Student: The target is a DUF47 family protein from a Candidatus Bathyarchaeota archaeon: MVFPTETEATVRRRILQICQEYARLIVDIVRELFQIIDEASMDEMDKARIHNGNLYSLLEESREVKLKLFDEITSVGTLLINREAFLRLIFELERITDNAEATAYRLMYIIDGKIKAGRRYLKDLASFSAKVLDETARVRDIIMALMFNPEKALELSSVVENHEKEVDVAHRELDLKLLTSERNVSALLLLRDIVERIETISDIGVDVVELVRMLTIYG

The starting design is a 94-residue minibinder: MREYTQKELQELLYDDLVELSRLWDRMAYYSGKGGNEEYDEIAEELAEEFEELLEEAEELKEEFGEENEEVREDAEELLEQPREQLREWRRRRQ

Here is the predicted structure of the unmutated complex.
């Protein structure tokens, strides 16, 4: 609800506080995704299943925060400058959680023994996902900076872009390795889909950086 | 203690909030491994650092004067997340 004495600045800060809460949850979700893969790479399938449970609990919490954020942005109407950019930010952040959920679902086929994946691929996938986790944490840092230090948010943008370049290299190396080494078609298709979804999380990070630049430069 | 401008206080608080988030990332990593005493020790050391840094951030919040009441209220809201993180982490451990 917007009261007659509220300023755009007050509304914007309240919305940014919720964005920070959402960004923290997203990092936690991607961390649980990494932990699923890392435990699976060490043949600790029961531990991987525990992390999968944690991930789904965090997904439920993130949906509640997303709805709260969406309601806040829509209730303030035209008082909020750059309202469309904030709405785009919410939907980009939700895409991260959607891809994390889709990846976790697919990983369970491996963890439950329905499709066999070599441990060397799982170790490579864990290393790859750790790079994406690092990038996602930097995206959280940028969102946190919007409220207090917009110049810092712009400075951190290049850090995210550098992380994304590292992810791109790792993605191409892993994809080529799968295409040239994995002979089982079901495993190949599953692993490539998992790799592509994790890489998409990295691409979304760059999309978020572009939205942050718009929010910082144009208000 | 030296006097801080409003901008300086905000920047110091931001630095603390980011570092708290990074400490949480490391605490979550080592706690997530479960059943390893070396990792549990590292997680506890990080939790002590987290608690010390949270106290610093609380002190920075208290340095906002009456003319900065809105910023102080914002800081109070932002510090609720790391407070809850620490309480939940400690509840799950011994």
């Amino acid at each position: 609800m917007v009261f007659p004495t509220e300023t755009e600045a007050t509304v914007r800060r309240r919305i940014l506080q919720i964005c920070q809460e959402y960004a923290r949850l997203i990092v936690d979700i991607v961390r649980e995704l990494f932990q699923i893969i890392d435990e699976a790479s060490m043949d600790e399938m029961d531990k991987a299943r525990i992390h999968n449970g944690n991930l789904y609990s965090l997904l439920e919490e993130s949906r509640e925060v997303k709805l709260k954020l969406f309601d806040e942005i829509t209730s303030v109407g035209t008082l909020l400058i750059n309202r469309e950019a904030f709405l785009r930010l919410i939907f980009e952040l939700e895409r991260i959680t959607d891809n994390a959920e889709a990846t976790a679902y697919r990983l369970m086929y491996i963890i439950d023994g329905k499709i066999k994946a070599g441990r060397r691929y799982l170790k490579d996938l864990a290393s790859f996902s750790a790079k994406v986790l690092d990038e996602t944490a930097r995206v959280r840092d940028i969102i946190m900076a919007l409220m207090f230090n917009p110049e810092k948010a712009l400075e951190l943008s290049s850090v995210v872009e550098n992380h994304e370049k590292e992810v791109d290299v790792a993605h191409r190396e892993l994809d080529l390795k799968l295409l040239t080494s994995e002979r089982n078609v079901s495993a190949l298709l599953l692993l490539r889909d998992i790799v592509e979804r994790i890489e998409t999380i990295s691409d979304i990070g760059v999309d978020v950086v572009e939205l942050v630049r718009m929010l910082t430069i144009y208000g | 203690m030296r006097e801080y401008t409003q901008k300086e206080l905000q920047e110091l608080l931001y630095d603390d909030l980011v570092e708290l988030s990074r400490l949480w990332d490391r605490m979550a990593y080592y706690s997530g491994k479960g059943g390893n005493e070396e990792y549990d020790e590292i997680a506890e050391e990080l939790a002590e650092e987290f608690e010390e840094l949270l106290e610093e951030a609380e002190e920075l919040k208290e340095e906002f004067g009456e003319e900065n009441e809105e910023v102080r209220e914002d800081a109070e809201e932002l510090l609720e997340q790391p407070r809850e993180q620490l309480r939940e982490w400690r509840r799950r451990r011994q």

How does it sit?

Tutor: Binder helices 1 and 3 lie against a largely helical surface. Binder L13, Y14, L17 and L78 gather around target F148, while binder D25 and K33 form salt bridges farther along. All structures and outcomes here are computational predictions, not measurements, and would take experiments to confirm.

Student: Take the mutant with Y29W and K33E. Binder Y29 rests against target F34, and K33 bonds with target Q35 and D38.

Tutor: The pair is expected to hurt badly, leaving no reliable binding arrangement. Glutamate may repel target D38, or tryptophan may be too bulky.

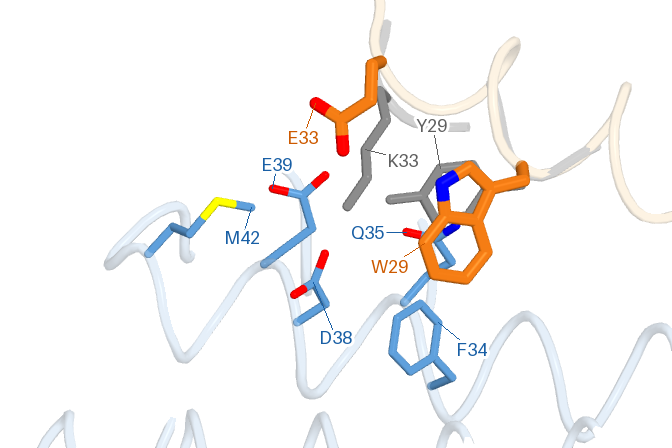
Y29W and K33E near target F34, Q35 and D38, with old side chains gray, new ones orange and target residues blue. Here and below, any dashes link polar atoms that lie close in one sampled model; the text counts only contacts that most of the models share.

Student: What about E11Y with A28R? Binder E11 grazes target N149, and A28 sits against target R31.

Tutor: These should hurt severely, and the binder finds no dependable placement. Arginine beside target R31 could bring crowding and repulsion, though tyrosine may contribute.

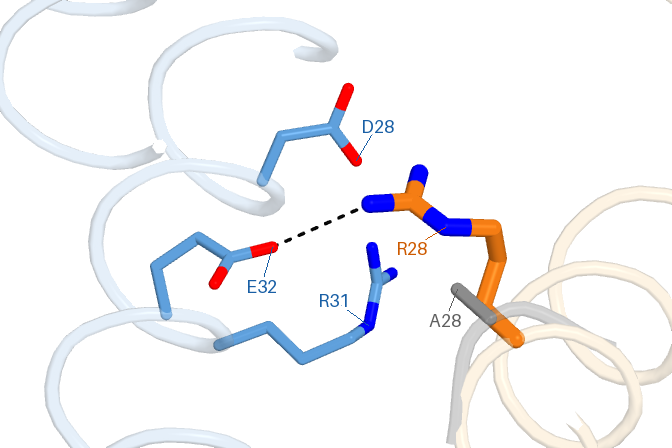
A28R beside target D28, R31 and E32.

Student: And D25G with Y29T? Binder D25 pairs with target R31 and R140, while Y29 meets target F34.

Tutor: Expect them to hurt. Both salt bridges vanish, and threonine only brushes target F34 and Q35. Losing either the charge or the ring could explain it.

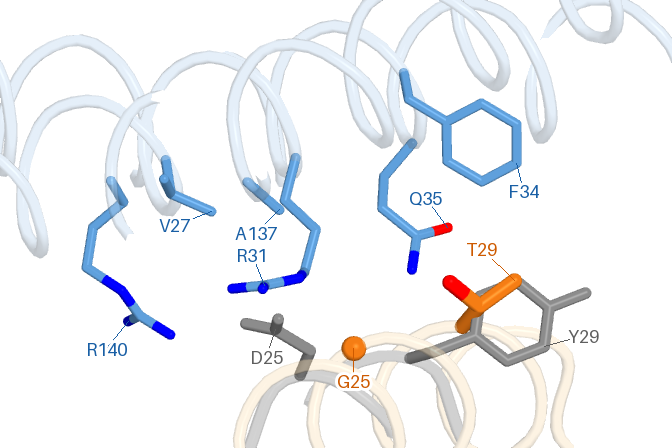
D25G and Y29T near target R31, F34 and R140.

Student: How about L17I with E70I? Binder L17 lies against target M144 and F148, and E70 skims target T10.

Tutor: Little change is expected. I17 makes only faint contacts, while I70 settles against target R13, so loss and gain may cancel.

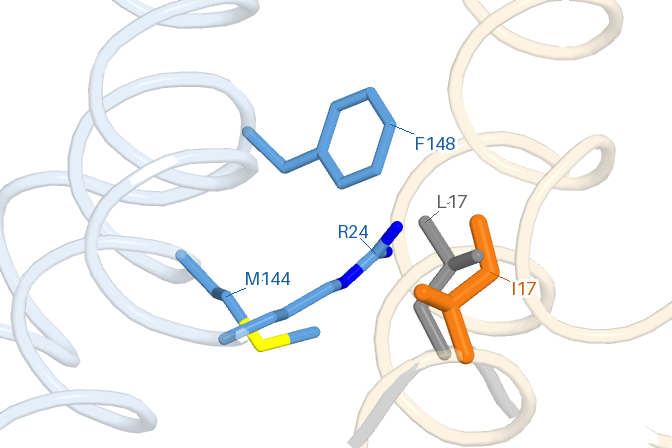
L17I near target R24, M144 and F148.

Student: What does Y29F do alone, at the contact with target F34?

Tutor: It should neither help nor hurt. Phenylalanine keeps that contact, suggesting the hydroxyl is dispensable.

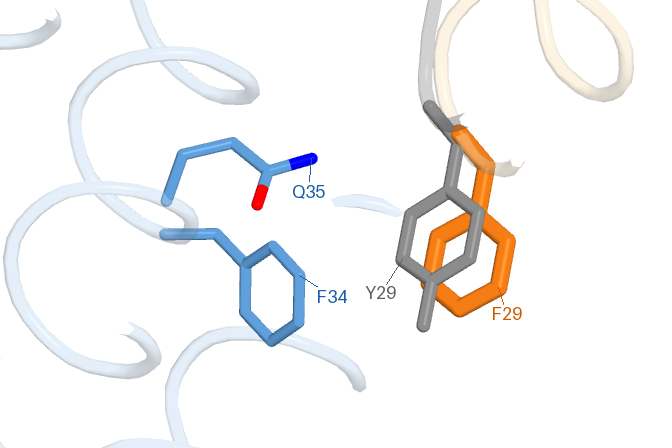
Y29F beside target F34 and Q35.

Student: Consider E11D with Q81E. Binder E11 just reaches target N149, and Q81 leans on target R24.

Tutor: This mutant is expected to help and becomes the parent sequence. D11 hydrogen-bonds to target N149, E81 stays against R24, and binder D15 gains a salt bridge with target K152. The shorter aspartate may fit better, and glutamate complements arginine, but their contributions cannot be separated.

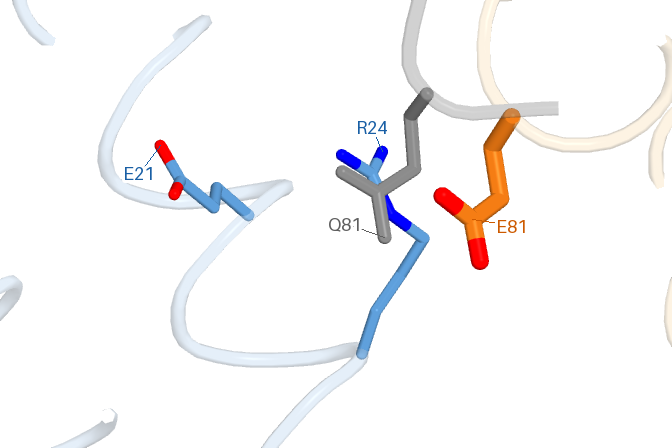
Q81E near target E21 and R24.

Student: What about L13I, where the binder's leucine touches target F148?

Tutor: No real difference is expected, so the parent sequence stays. Isoleucine keeps the contact, and either hydrophobic shape seems adequate.

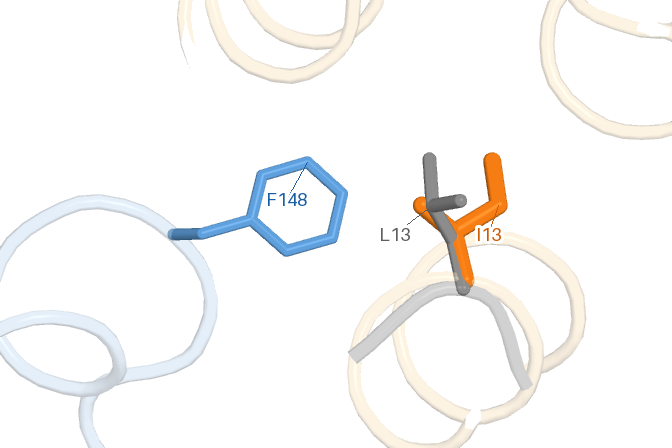
L13I beside target F148.

Student: And K33R with F64K? Binder K33 now pairs with target D38 and E39, while F64, in a loop, brushes target F148.

Tutor: Together they are expected to hurt. R33 keeps only the D38 bridge, and K64 has no lasting target contact. Either the missing E39 bridge or the lost hydrophobic ring might be responsible.

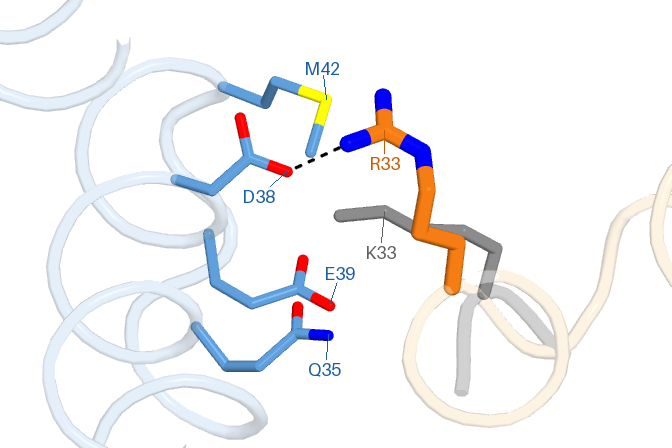
K33R near target Q35, D38, E39 and M42.

Student: What happens with P82Y? This proline in binder helix 3 makes no stable target contact.

Tutor: The replacement should help, and it joins the parent sequence. Tyrosine only grazes target R24 and M144, and several binder contacts with target F148 fade, so the contacts explain little. Removing proline may let the helix form more regularly.

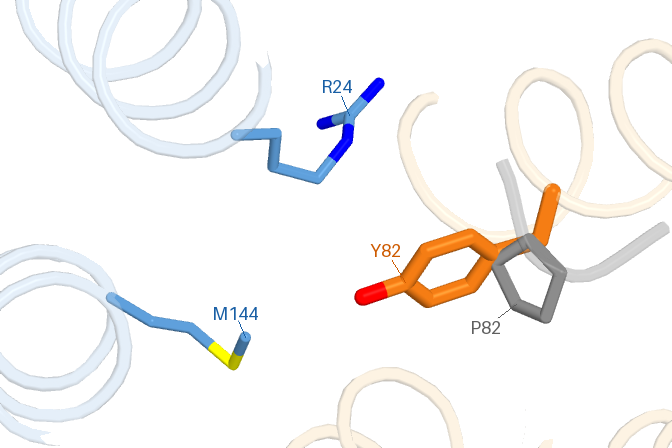
P82Y near target R24 and M144.

Student: Suppose K33R comes with Y82L. Binder K33 bonds with target Q35, D38, E39 and K47, and Y82 lightly meets target R24 and M144.

Tutor: Predicted binding hardly moves. R33 retains the D38 bridge, and L82 has no consistent contact. That fits proline removal mattering more than tyrosine itself, and casts some suspicion on F64K in the earlier pair.

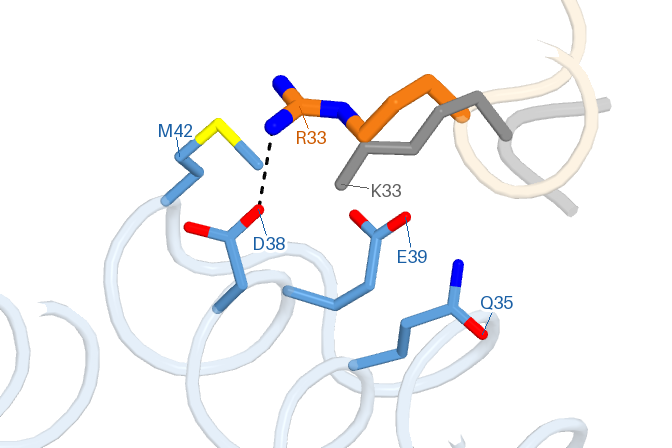
K33R beside target D38 and E39.

Student: How about L13K with L78Y? Binder L13 now skims target F148, and L78 presses against it.

Tutor: They are expected to hurt greatly. Both new residues touch F148, and Y78 also reaches target Q20 and M144, but binder K33 loses bonds elsewhere. A charge or a larger ring in this hydrophobic cluster may shift the whole binder.

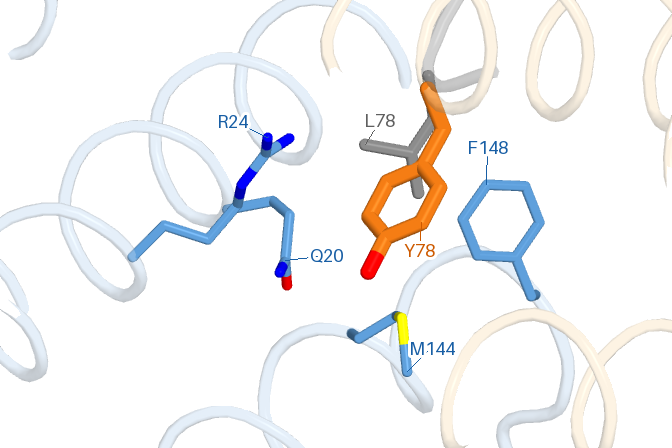
L78Y among target Q20, M144 and F148.

Student: And S21W? The binder's serine sits just within reach of target R140, D141 and M144.

Tutor: That should hurt. Tryptophan contacts target R24, R140 and M144, but binder E77 loses target Q17. The bulk may wedge the surfaces apart.

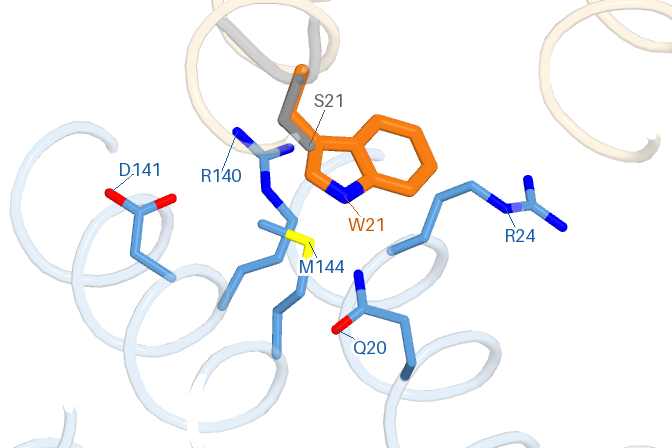
S21W among target R24, R140 and M144.

Student: What about L17G with D74F? Binder L17 contacts target M144 and F148, while D74 pairs with target R13 and touches M147 and F148.

Tutor: These are expected to help, and both enter the parent sequence. G17 scarcely reaches M144, but F74 spreads across target R13, L16, Q17, Q20, M147 and F148. That broad packing plausibly outweighs the lost salt bridge, although glycine may also contribute by making room.

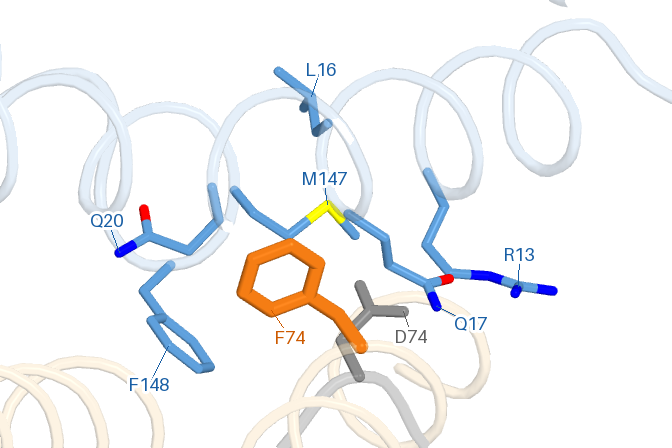
D74F among target R13, L16, Q17, Q20, M147 and F148.

Student: Consider K33I with F74P. Binder K33 bridges to target D38 and E39, and F74 covers that broad patch.

Tutor: Expect this to hurt a great deal. I33 trades its salt bridges for contact with target K47, I50 and H51, and P74 retains only R13 and F148. Lost charge pairing, reduced packing and a proline-distorted helix are all plausible causes.

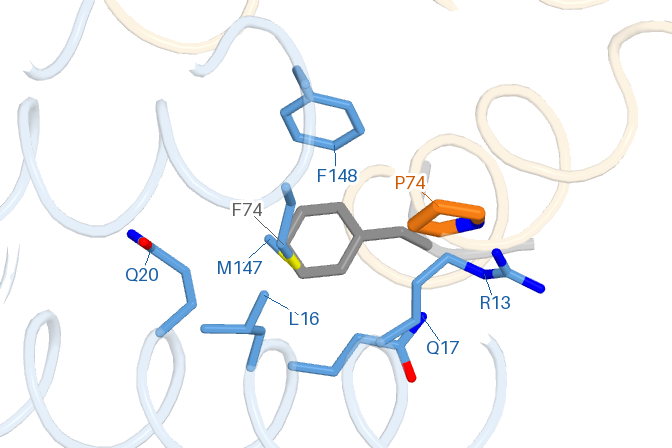
F74P near target R13, M147 and F148.

Student: And G17P with E81K? Binder G17 grazes target M144, while E81 pairs with target R24, close to E21.

Tutor: The combination is expected to hurt. K81 switches its salt bridge to target E21, and P17 still just brushes M144. Binder D11 and Y14 lose hydrogen bonds, perhaps because proline bends helix 1, though the charge reversal could also matter.

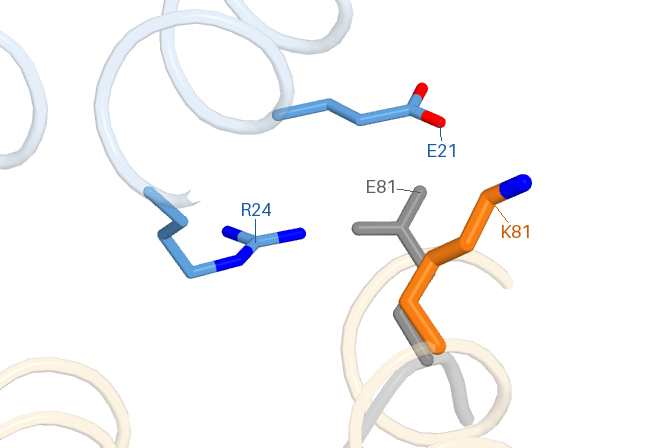
E81K beside target E21 and R24.

Student: What about S21H with Y82H? Binder S21 lightly touches target R140 and M144, and Y82 now rests on target R24.

Tutor: These should hurt. H21 hydrogen-bonds to target R140 and D141, but H82 lacks a lasting contact, and binder E70 loses target A9 and T10. As with tryptophan, a ring at position 21 may displace the binder, though Y82H could share the cost.

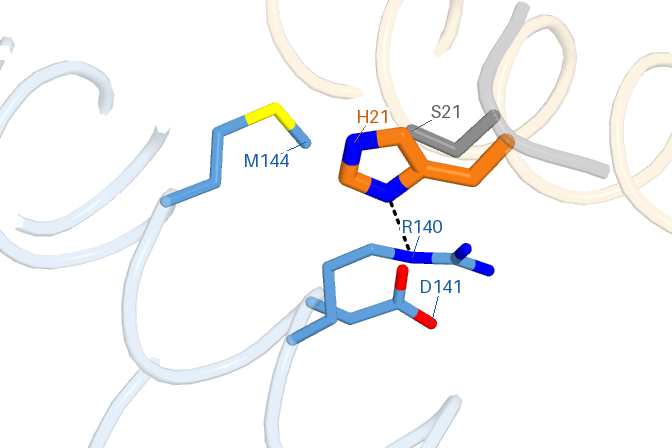
S21H near target R140, D141 and M144.

Student: Which design is best overall?

Tutor: The one carrying E11D, L17G, D74F, Q81E and P82Y, which is predicted to bind far better than the start: MREYTQKELQDLLYDDGVELSRLWDRMAYYSGKGGNEEYDEIAEELAEEFEELLEEAEELKEEFGEENEEVREFAEELLEEYREQLREWRRRRQ

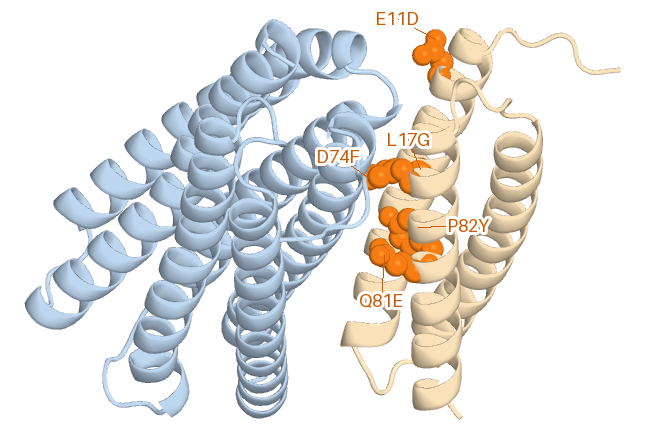
The final complex, with the target pale blue, the binder pale orange and side chains that differ from the start as orange spheres.

Student: So what does this target want from a binder?

Tutor: The predictions favor a hydrophobic cluster around target M144, M147 and F148, built from binder Y14, L78, F74 (introduced alongside G17) and leucine or isoleucine at 13. Tyrosine or phenylalanine at binder 29 suits target F34.

Around these, they favor acids at binder 25 and 81 facing target arginines, a positive residue at 33 facing target D38, aspartate at 11 for target N149, and small residues at 21 and 28. They disfavor bulk at 21 and proline at 82, and more tentatively, from paired replacements, proline at 17 or 74, lysine at 13, tyrosine at 78 and reversed charges at 33 or 81.